Biochemist: The target is an NAD(P)-binding domain-containing protein from Nocardioides.

Target sequence: MTATVLIGPRTRLGREVLRRTKGTDVLALARHAEDAALVSALPELGAAAVADGSSTDLRACVAGLGTGPVRVVVAALGPVHPETPRAAVDAPAVLRDLAFVEQVLDAGRPVRVVLVSTVLALAPGEDRRYYGGWKAVVEQQLQQLVDDRTAAGGDASLSVVYPGRLLDAAERKGRLKLHTSYSTLARIVLTKLDGAPSGRPVGIDSRFWLLVNSISLALRSLTPSTRRSIPPPPSIGVNGPGHSGESG

Starting minibinder: MERKSRRTVFFEYAAKLPPKGIKDPDKARREFLKYYLELGERSEESIERALRLFDIFVADLNGKPKR

The two are predicted to dock like this:
């Protein structure tokens, strides 16, 4: 049976993953003791184990998750709030999350990492380029960790999904079905991990945004002195707590 | 005793960069390299890898995909 390690359990997506993995071996990772207390209070947690990465031997925690393959769902890594440009990226938290993944990769078991990124990492738009740059570097570093494990003889892979705007089921009521729900994304993440390691955009709005951005880039390469106006990028739903405590 | 790793130095530096982009990428690249070298002795390979991380990040900041 596949065990699940979840980074970002307090995010809306993380909570959907917890709900869908009830009755299986699950480890929800927190960044520090205060975060671990909040994770432990989640109604979706069920019987999932909670680890405080600042004080816990993650190798031992992973060893307690049965003997089968391990699925690592990275629901949050790097900046979370692309619409709040004055929020600083919590570099120590990013480094701890990468170290968590590295420890899981060292567990001596088959590991499948799924990074939930954003279409903005592929095509950030002008006012979200810092956010997009961070997402790109984090993805590259995750790929490097996986490549290093594979070069050392391990069985590991990285898959990346690129959703556009995410909505709760209540938020989608009365709207066009162009946006992806958190529930749908969680299902895709959990069922697509067994496939190819290639990344995919998720949702009709993300595919449309990529098409528009590709046309705009092609047009800019033909007329470098004139910039074509790009539509605003999709608004990214908050994949975290409803407060501004994301900075470290 | 222990130097900060390439990843640590870059992530801490990038977290402080202005979110609106970099007007002079070549100057910013030299400033990052100077900062990286001030933190300790680095191999040529470590320097090259650190600069590659910087270039990936700046390409997105300036609208140039680097995937």
């Amino acid at each position: 049976m596949t065990a699940t390690v979840l980074i970002g359990p307090r995010t809306r997506l993380g909570r959907e993953v917890l709900r869908r993995t009830k009755g299986t071996d699950v480890l929800a990772l927190a960044r520090h003791a205060e975060d671990a207390a909040l994770v432990s209070a989640l109604p979706e947690l069920g019987a999932a184990a909670v680890a405080d990465g600042s004080s816990t031997d993650l190798r031992a925690c992973v060893a307690g998750l049965g003997t089968g393959p391990v699925r690592v769902v990275v629901a949050a890594l790097g900046p979370v709030h692309p619409e709040t440009p004055r929020a600083a990226v919590d570099a120590p938290a990013v480094l701890r999350d990468l170290a968590f993944v590295e420890q899981v990769l060292d567990a001596g078991r088959p590991v499948r990492v799924v990074l939930v990124s954003t279409v903005l990492a592929l095509a950030p738009g002008e006012d979200r380029r810092y956010y997009g740059g961070w997402k790109a570097v984090v993805e590259q570093q995750l790929q490097q960790l996986v490549d290093d494990r594979t070069a050392a003889g391990g069985d590991a892979s990285l898959s990346v999904v690129y959703p556009g705007r995410l909505l709760d089921a209540a938020e989608r009521k009365g709207r066009l079905k162009l946006h992806t729900s958190y529930s749908t994304l969680a299902r895709i993440v959990l069922t697509k991990l067994d496939g190819a390691p290639s990344g995919r955009p998720v949702g009709i709005d993300s595919r449309f945004w990529l098409l528009v951005n590709s046309i705009s880039l092609a047009l800019r390469s033909l007329t470098p002195s004139t910039r074509r106006s790009i539509p605003p990028p999709p608004s990214i739903g908050v994949n975290g707590p409803g407060h501004s405590g994301e900075s470290g | 005793m222990e130097r900060k790793s390439r990843r640590t130095v870059f992530f801490e530096y990038a977290a402080k960069l202005p979110p609106k982009g970099i007007k002079d990428p070549d100057k910013a690249r030299r400033e990052f390299l100077k900062y990286y070298l001030e933190l300790g002795e680095r191999s040529e390979e470590s320097i090259e890898r650190a600069l590659r991380l910087f270039d990936i990040f700046v390409a997105d900041l300036n609208g140039k995909p680097k995937r």

Structural biologist: Every structure and outcome here is predicted, and none is measured.

Biochemist: Would the binder bind better or worse after L53Y and L61D?

Structural biologist: Neither, it is predicted to be similar. Two leucines in its third helix become an aromatic and an acid, but neither version has a dependable placement on the target. The start remains the parent, the design we build on.

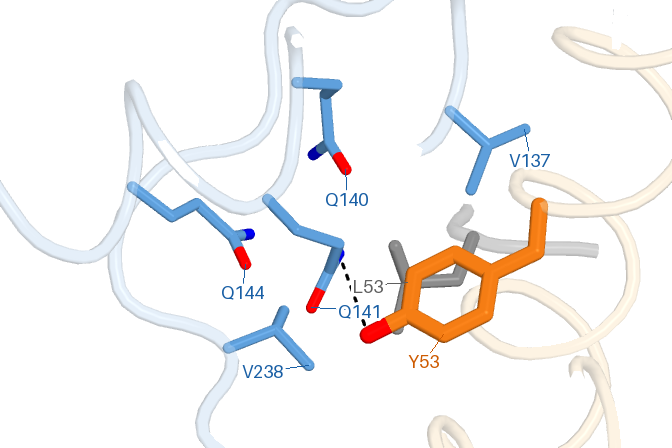
L53Y near target V137, Q140, Q141 and Q144, with the old side chain gray, the new one orange and target residues blue. Throughout, dashed lines are the polar contacts of just the one model drawn; the text goes by what most predictions agree on, which may be fewer bonds.

Biochemist: If the parent acquires F11Y, which way does binding move?

Structural biologist: Downward, the prediction says. The swap adds a hydroxyl to a ring in the first helix. That could be costly to bury, though the binding geometry is too uncertain to tell.

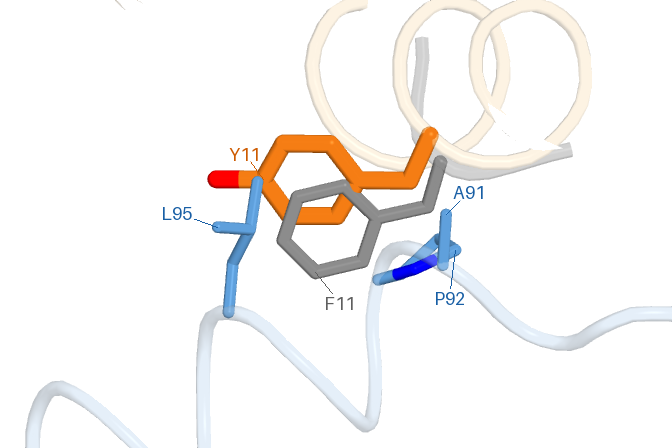
F11Y near target A91, P92 and L95, with the old binder laid onto the new pose.

Biochemist: Is F10S with A15L predicted to improve on the parent?

Structural biologist: No, it is a step backward. The first helix loses a ring at one site and gains bulk at another, with no reliable contacts to show which matters.

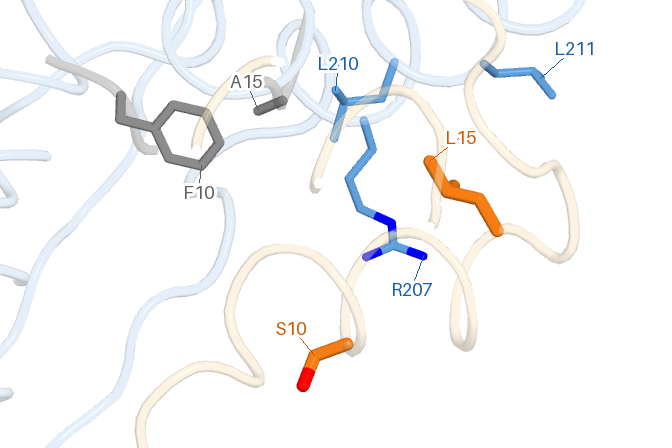
F10S and A15L with target R207, L210 and L211, the old binder overlaid on the new pose.

Biochemist: Would L53H with R67V count as affinity maturation?

Structural biologist: No, predicted affinity erodes. A third-helix leucine turns polar and the tail loses a positive charge. The placement stays unresolved, as does the cause.

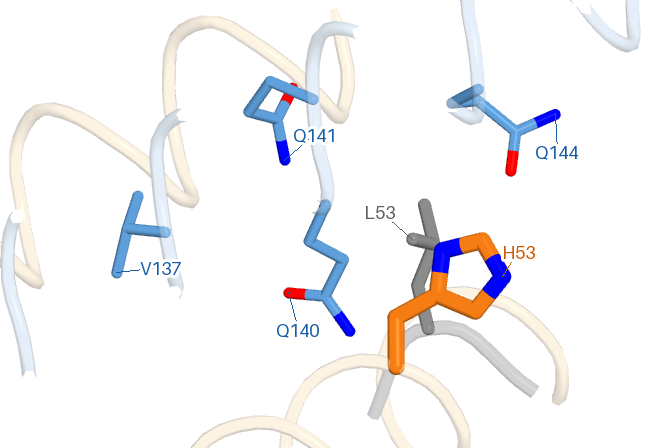
L53H beside target V137, Q140, Q141 and Q144.

Biochemist: Do F10E and L61V impair binding?

Structural biologist: Yes, modelled binding is impaired. An acid replaces a first-helix ring and a third-helix side chain shortens, again without a trustworthy interface to interpret.

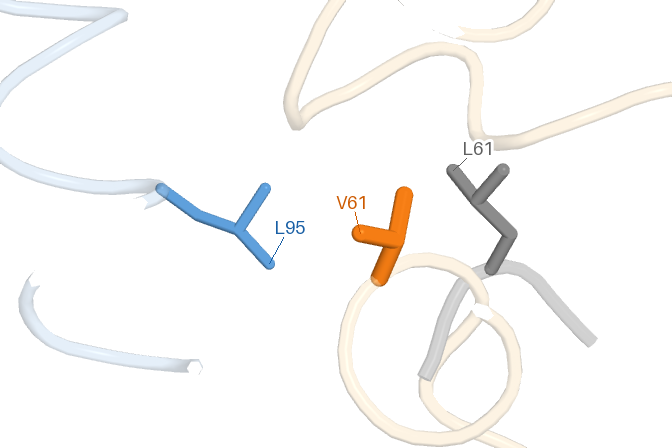
L61V near target L95, with the old binder superimposed on the new pose.

Biochemist: Suppose I introduce R7F and F57E. What happens to binding?

Structural biologist: It is expected to decrease. The first helix trades a charge for a ring and the third does the reverse. I can't assign contacts to either.

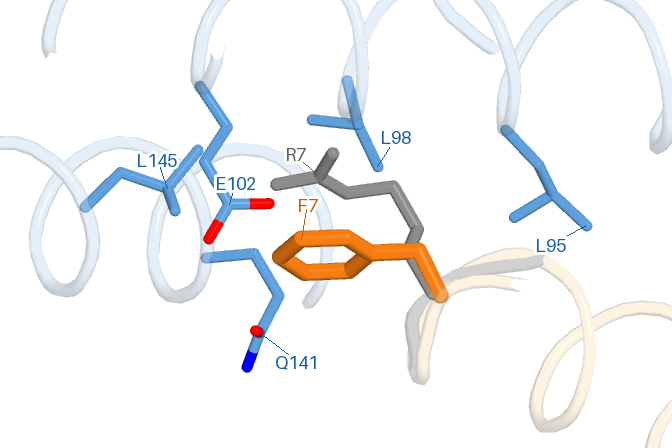
R7F near target L98, E102 and Q141, with the old binder laid onto the new pose.

Biochemist: Better or worse after R7H and P19V?

Structural biologist: Worse, by the prediction. Histidine shortens the reach of binder position 7, and losing proline may loosen the loop, but the geometry remains unsettled. The start is still the parent.

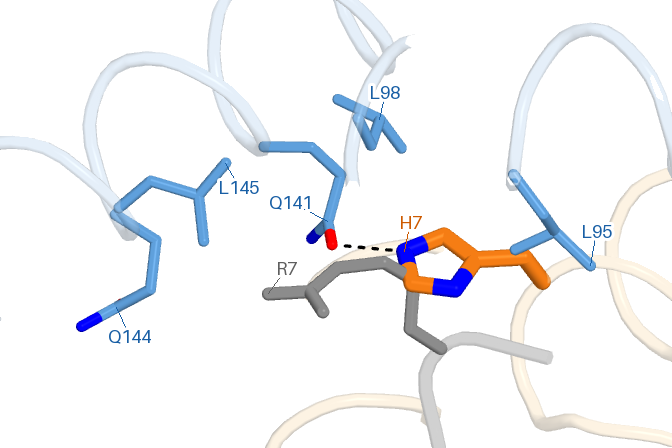
R7H among target L95, L98, Q141 and L145.

Biochemist: Where would D60N move binding?

Structural biologist: Sharply upward, as computed. The binder now takes a defined position, with N60 in its third helix against target G133. Glycine leaves the target backbone exposed, and a neutral amide probably settles there more easily than a carboxylate, which is costly to strip of water. This becomes the parent.

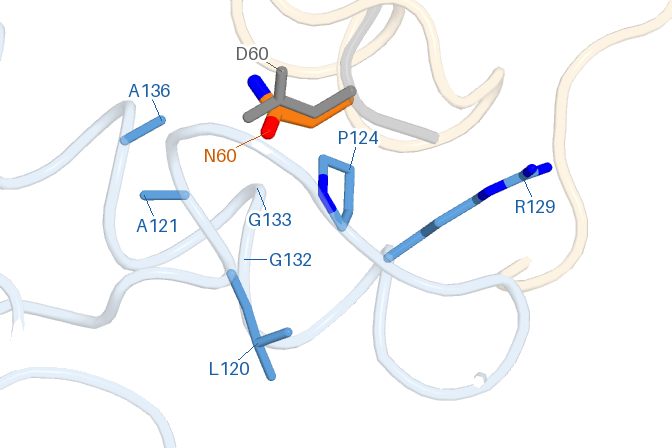
D60N near target A121, G132, G133 and A136.

Biochemist: Is R7H with F11D predicted to be an improvement?

Structural biologist: No, a large step backward. In the parent, binder R7 hydrogen-bonds to target Q141 and lies against L145, while binder F11 nestles among target V94, L95, L98, W134 and V137. The variant has no clear placement. An acid in that greasy patch is a plausible cause, though this round doesn't separate the swaps.

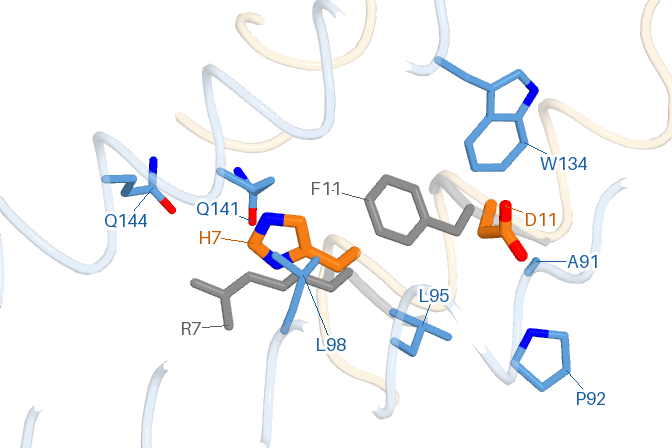
R7H and F11D near target L95, L98, W134 and Q141, with the variant laid onto the earlier design's pose.

Biochemist: Would N62S mature affinity?

Structural biologist: No, predicted affinity erodes badly. Either side chain at this third-helix site only grazes target R129. Binder P65 leaves target P124, while binder R7 and N60 pick up target L98 and G132, respectively. Those small changes don't explain so large a drop.

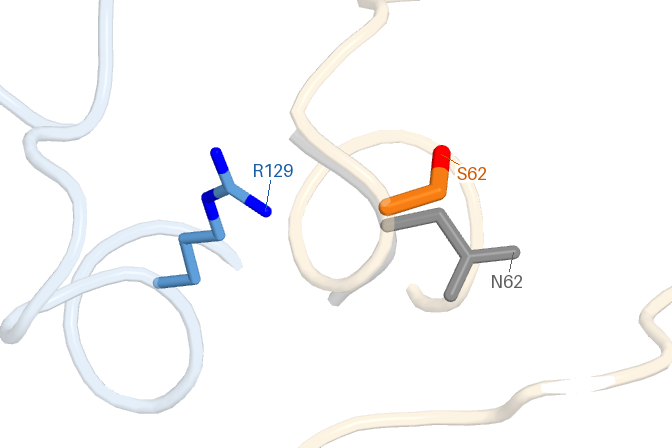
N62S beside target R129.

Biochemist: Do F11I and G21P impair binding?

Structural biologist: No, they improve predicted binding. Binder I11 keeps target V94, L95 and W134, gives up L98 and V137, and adds A91. In the binder's loop, P21 brushes target R129, where glycine had no lasting contact. Binder R7 exchanges its hydrogen bond to target Q141 for a salt bridge with E102, binder A15 meets target W134, and binder R49 gains a backbone hydrogen bond to target Q144.

Isoleucine may let the helix sit differently, and proline may stiffen the loop, but neither can take sole credit. Both carry forward.

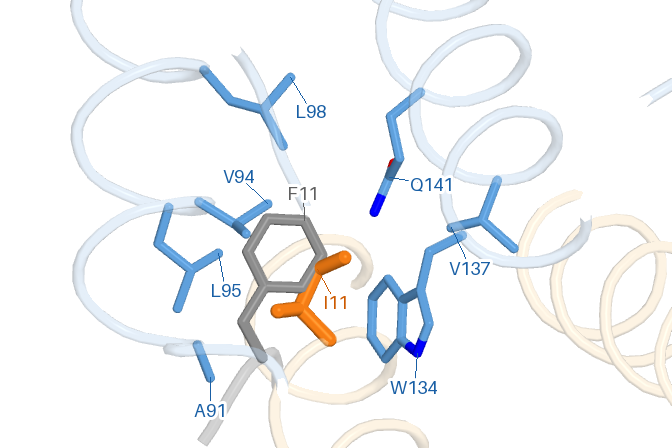
F11I among target A91, V94, L95 and W134.

Biochemist: What happens if I introduce P19I and N60E?

Structural biologist: Computed binding falls steeply. The parent rests P19 on target R86 and Y130, and N60 on target G133, whereas the variant can't be placed reliably. That fits an acid being unwelcome at binder position 60, although losing the proline could also matter.

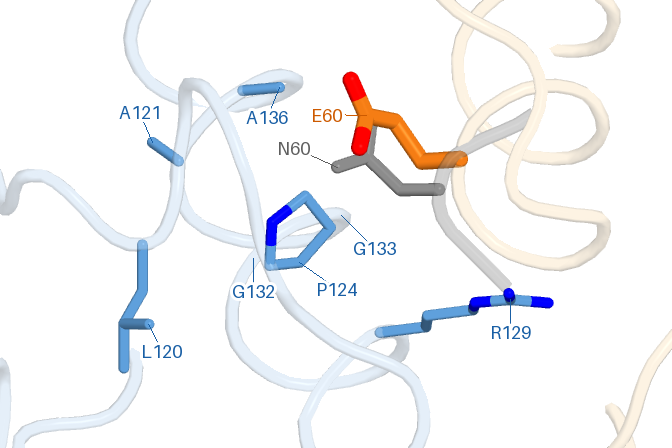
N60E near target A121, G132, G133 and A136.

Biochemist: Would it bind better or worse with F10W and R67W?

Structural biologist: Worse, as modelled. Binder W10 keeps the phenylalanine's contact with target V137 and adds W134. Binder W67 reaches target L122, where this parent's arginine has no consistent partner. But the binder shifts, losing contacts with target A136, Q140 and Q144, so the added bulk may disturb the third helix's fit.

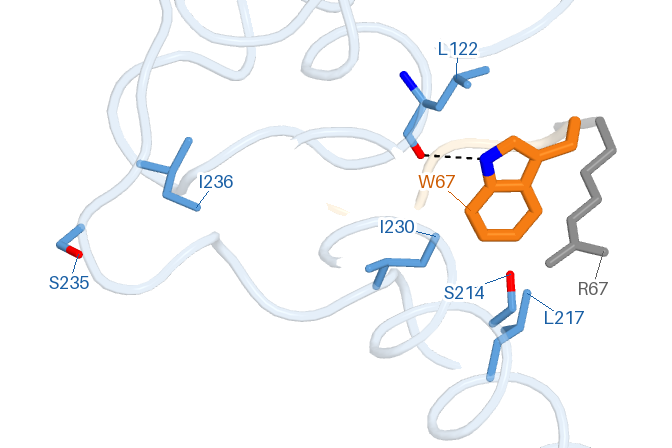
R67W near target L122, S214 and L217.

Biochemist: If the parent acquires T8F, which way does binding go?

Structural biologist: Probably nowhere, as the prediction stays flat. In the first helix, T8 touches target L95, and the ring adds L98, A99, Q141 and L145. The binder also shifts: its R7 gains a salt bridge with target D148, while its R6 loses a hydrogen bond to target Q144 and its I11 leaves target A91. Gains and losses may cancel. The parent keeps T8.

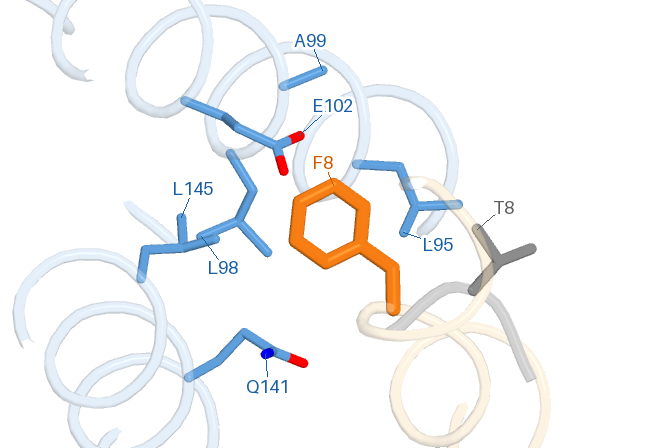
T8F among target L95, L98, A99, Q141 and L145.

Biochemist: Is R7Y with K64N predicted to beat the parent?

Structural biologist: No, it is a step back. Binder R7 lies along target L98 and Q141 and pairs with E102. Tyrosine instead contacts target Q141, Q144 and L145, hydrogen-bonding to the L145 backbone. In the binder's tail, N64 skims target L217, where lysine had no stable contact. Losing arginine's charge and flexibility may be the cost, but the swaps are confounded.

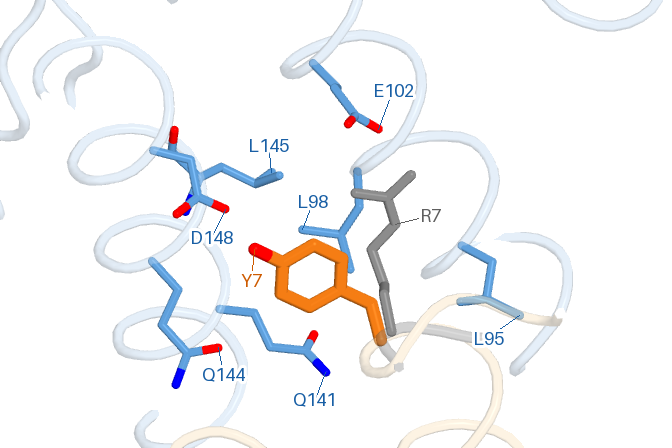
R7Y near target L98, E102, Q141, Q144 and L145.

Biochemist: Would R6Y with N60Y be affinity-maturing?

Structural biologist: Yes, predicted affinity rises. In the first helix, R6 hydrogen-bonds to target Q144, whereas Y6 bonds to and leans on target Q141. Binder Y60 extends beyond target G133 to cover A121, P124, G132 and A136, and hydrogen-bonds to the A121 backbone. A flat ring with a polar tip seems suited to those small residues, though either tyrosine could drive the gain.

Binder R7 also returns to hydrogen-bonding with target Q141 and gives up E102, so that salt bridge looks dispensable. This is the new parent.

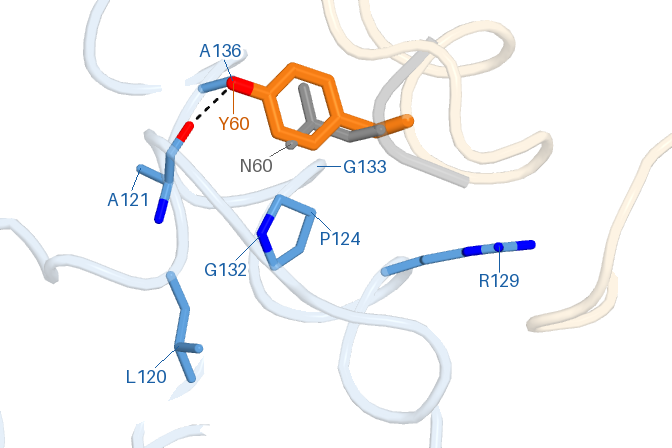
N60Y among target A121, P124, G132, G133 and A136.

Biochemist: Do I11F and F57L impair binding?

Structural biologist: No, predicted binding is left intact. Binder F11 drops target A91 but adds L98, V137 and Q141. In the third helix, L57 keeps target G133 and W134 but loses Y130 and V137. One swap may offset the other, and the parent stands.

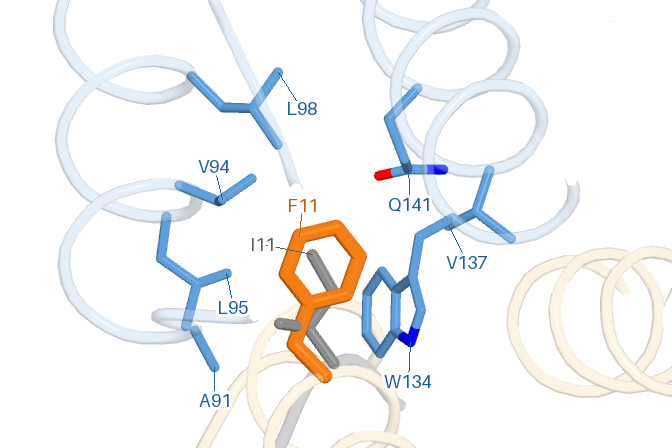
I11F among target V94, L95, L98, W134 and V137.

Biochemist: Say I introduce F10T. What happens?

Structural biologist: Binding is expected to stay put. Threonine loses the ring's hold on target V137, but binder I11 and L53 both pick up that valine, which may compensate. The swap isn't kept.

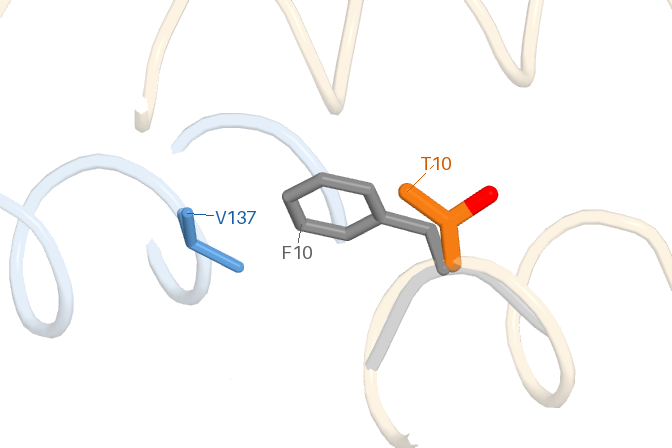
F10T beside target V137.

Biochemist: Which design ranks best overall?

Structural biologist: The one carrying R6Y, F11I, G21P and D60Y relative to the start. It has a confidently modelled interface and is predicted to bind far better.

Its sequence: MERKSYRTVFIEYAAKLPPKPIKDPDKARREFLKYYLELGERSEESIERALRLFDIFVAYLNGKPKR

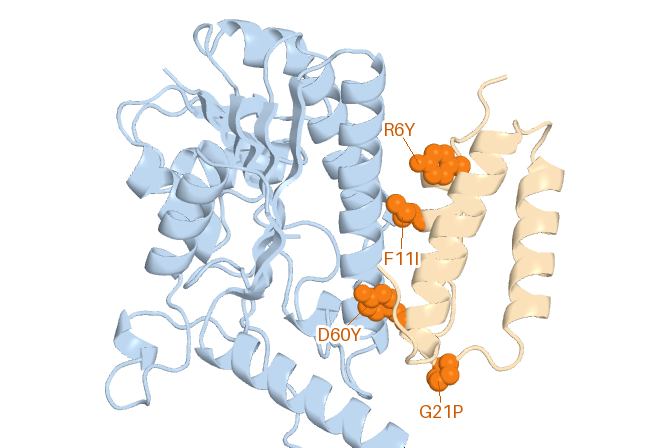
The whole final complex, with the target pale blue, the binder pale orange and side chains that differ from the start as orange spheres.

Biochemist: So what does this target want from a binder?

Structural biologist: Most clearly, the predictions favor an uncharged residue at binder position 60, against target G133. Asparagine far outranks aspartate, and tyrosine does better still when paired with binder Y6.

They also favor hydrophobic side chains around target W134. That means isoleucine or phenylalanine at binder position 11, and phenylalanine at 57, where leucine is tolerated alongside F11. Binder P19 covers target R86 and Y130, and binder R7 lies by target L98 and Q141. Every replacement of those two ranks lower, though always with a second swap. In the best design, binder R49 and R67 add salt bridges to target D148 and E139, respectively.

On the binder, the predictions argue against acids at 60 and probably 11, tyrosine at 11, and serine in place of N62. Position 10 can do without its ring, and extra aromatic contact at 8, or at 10 and 67 together, brings no predicted gain.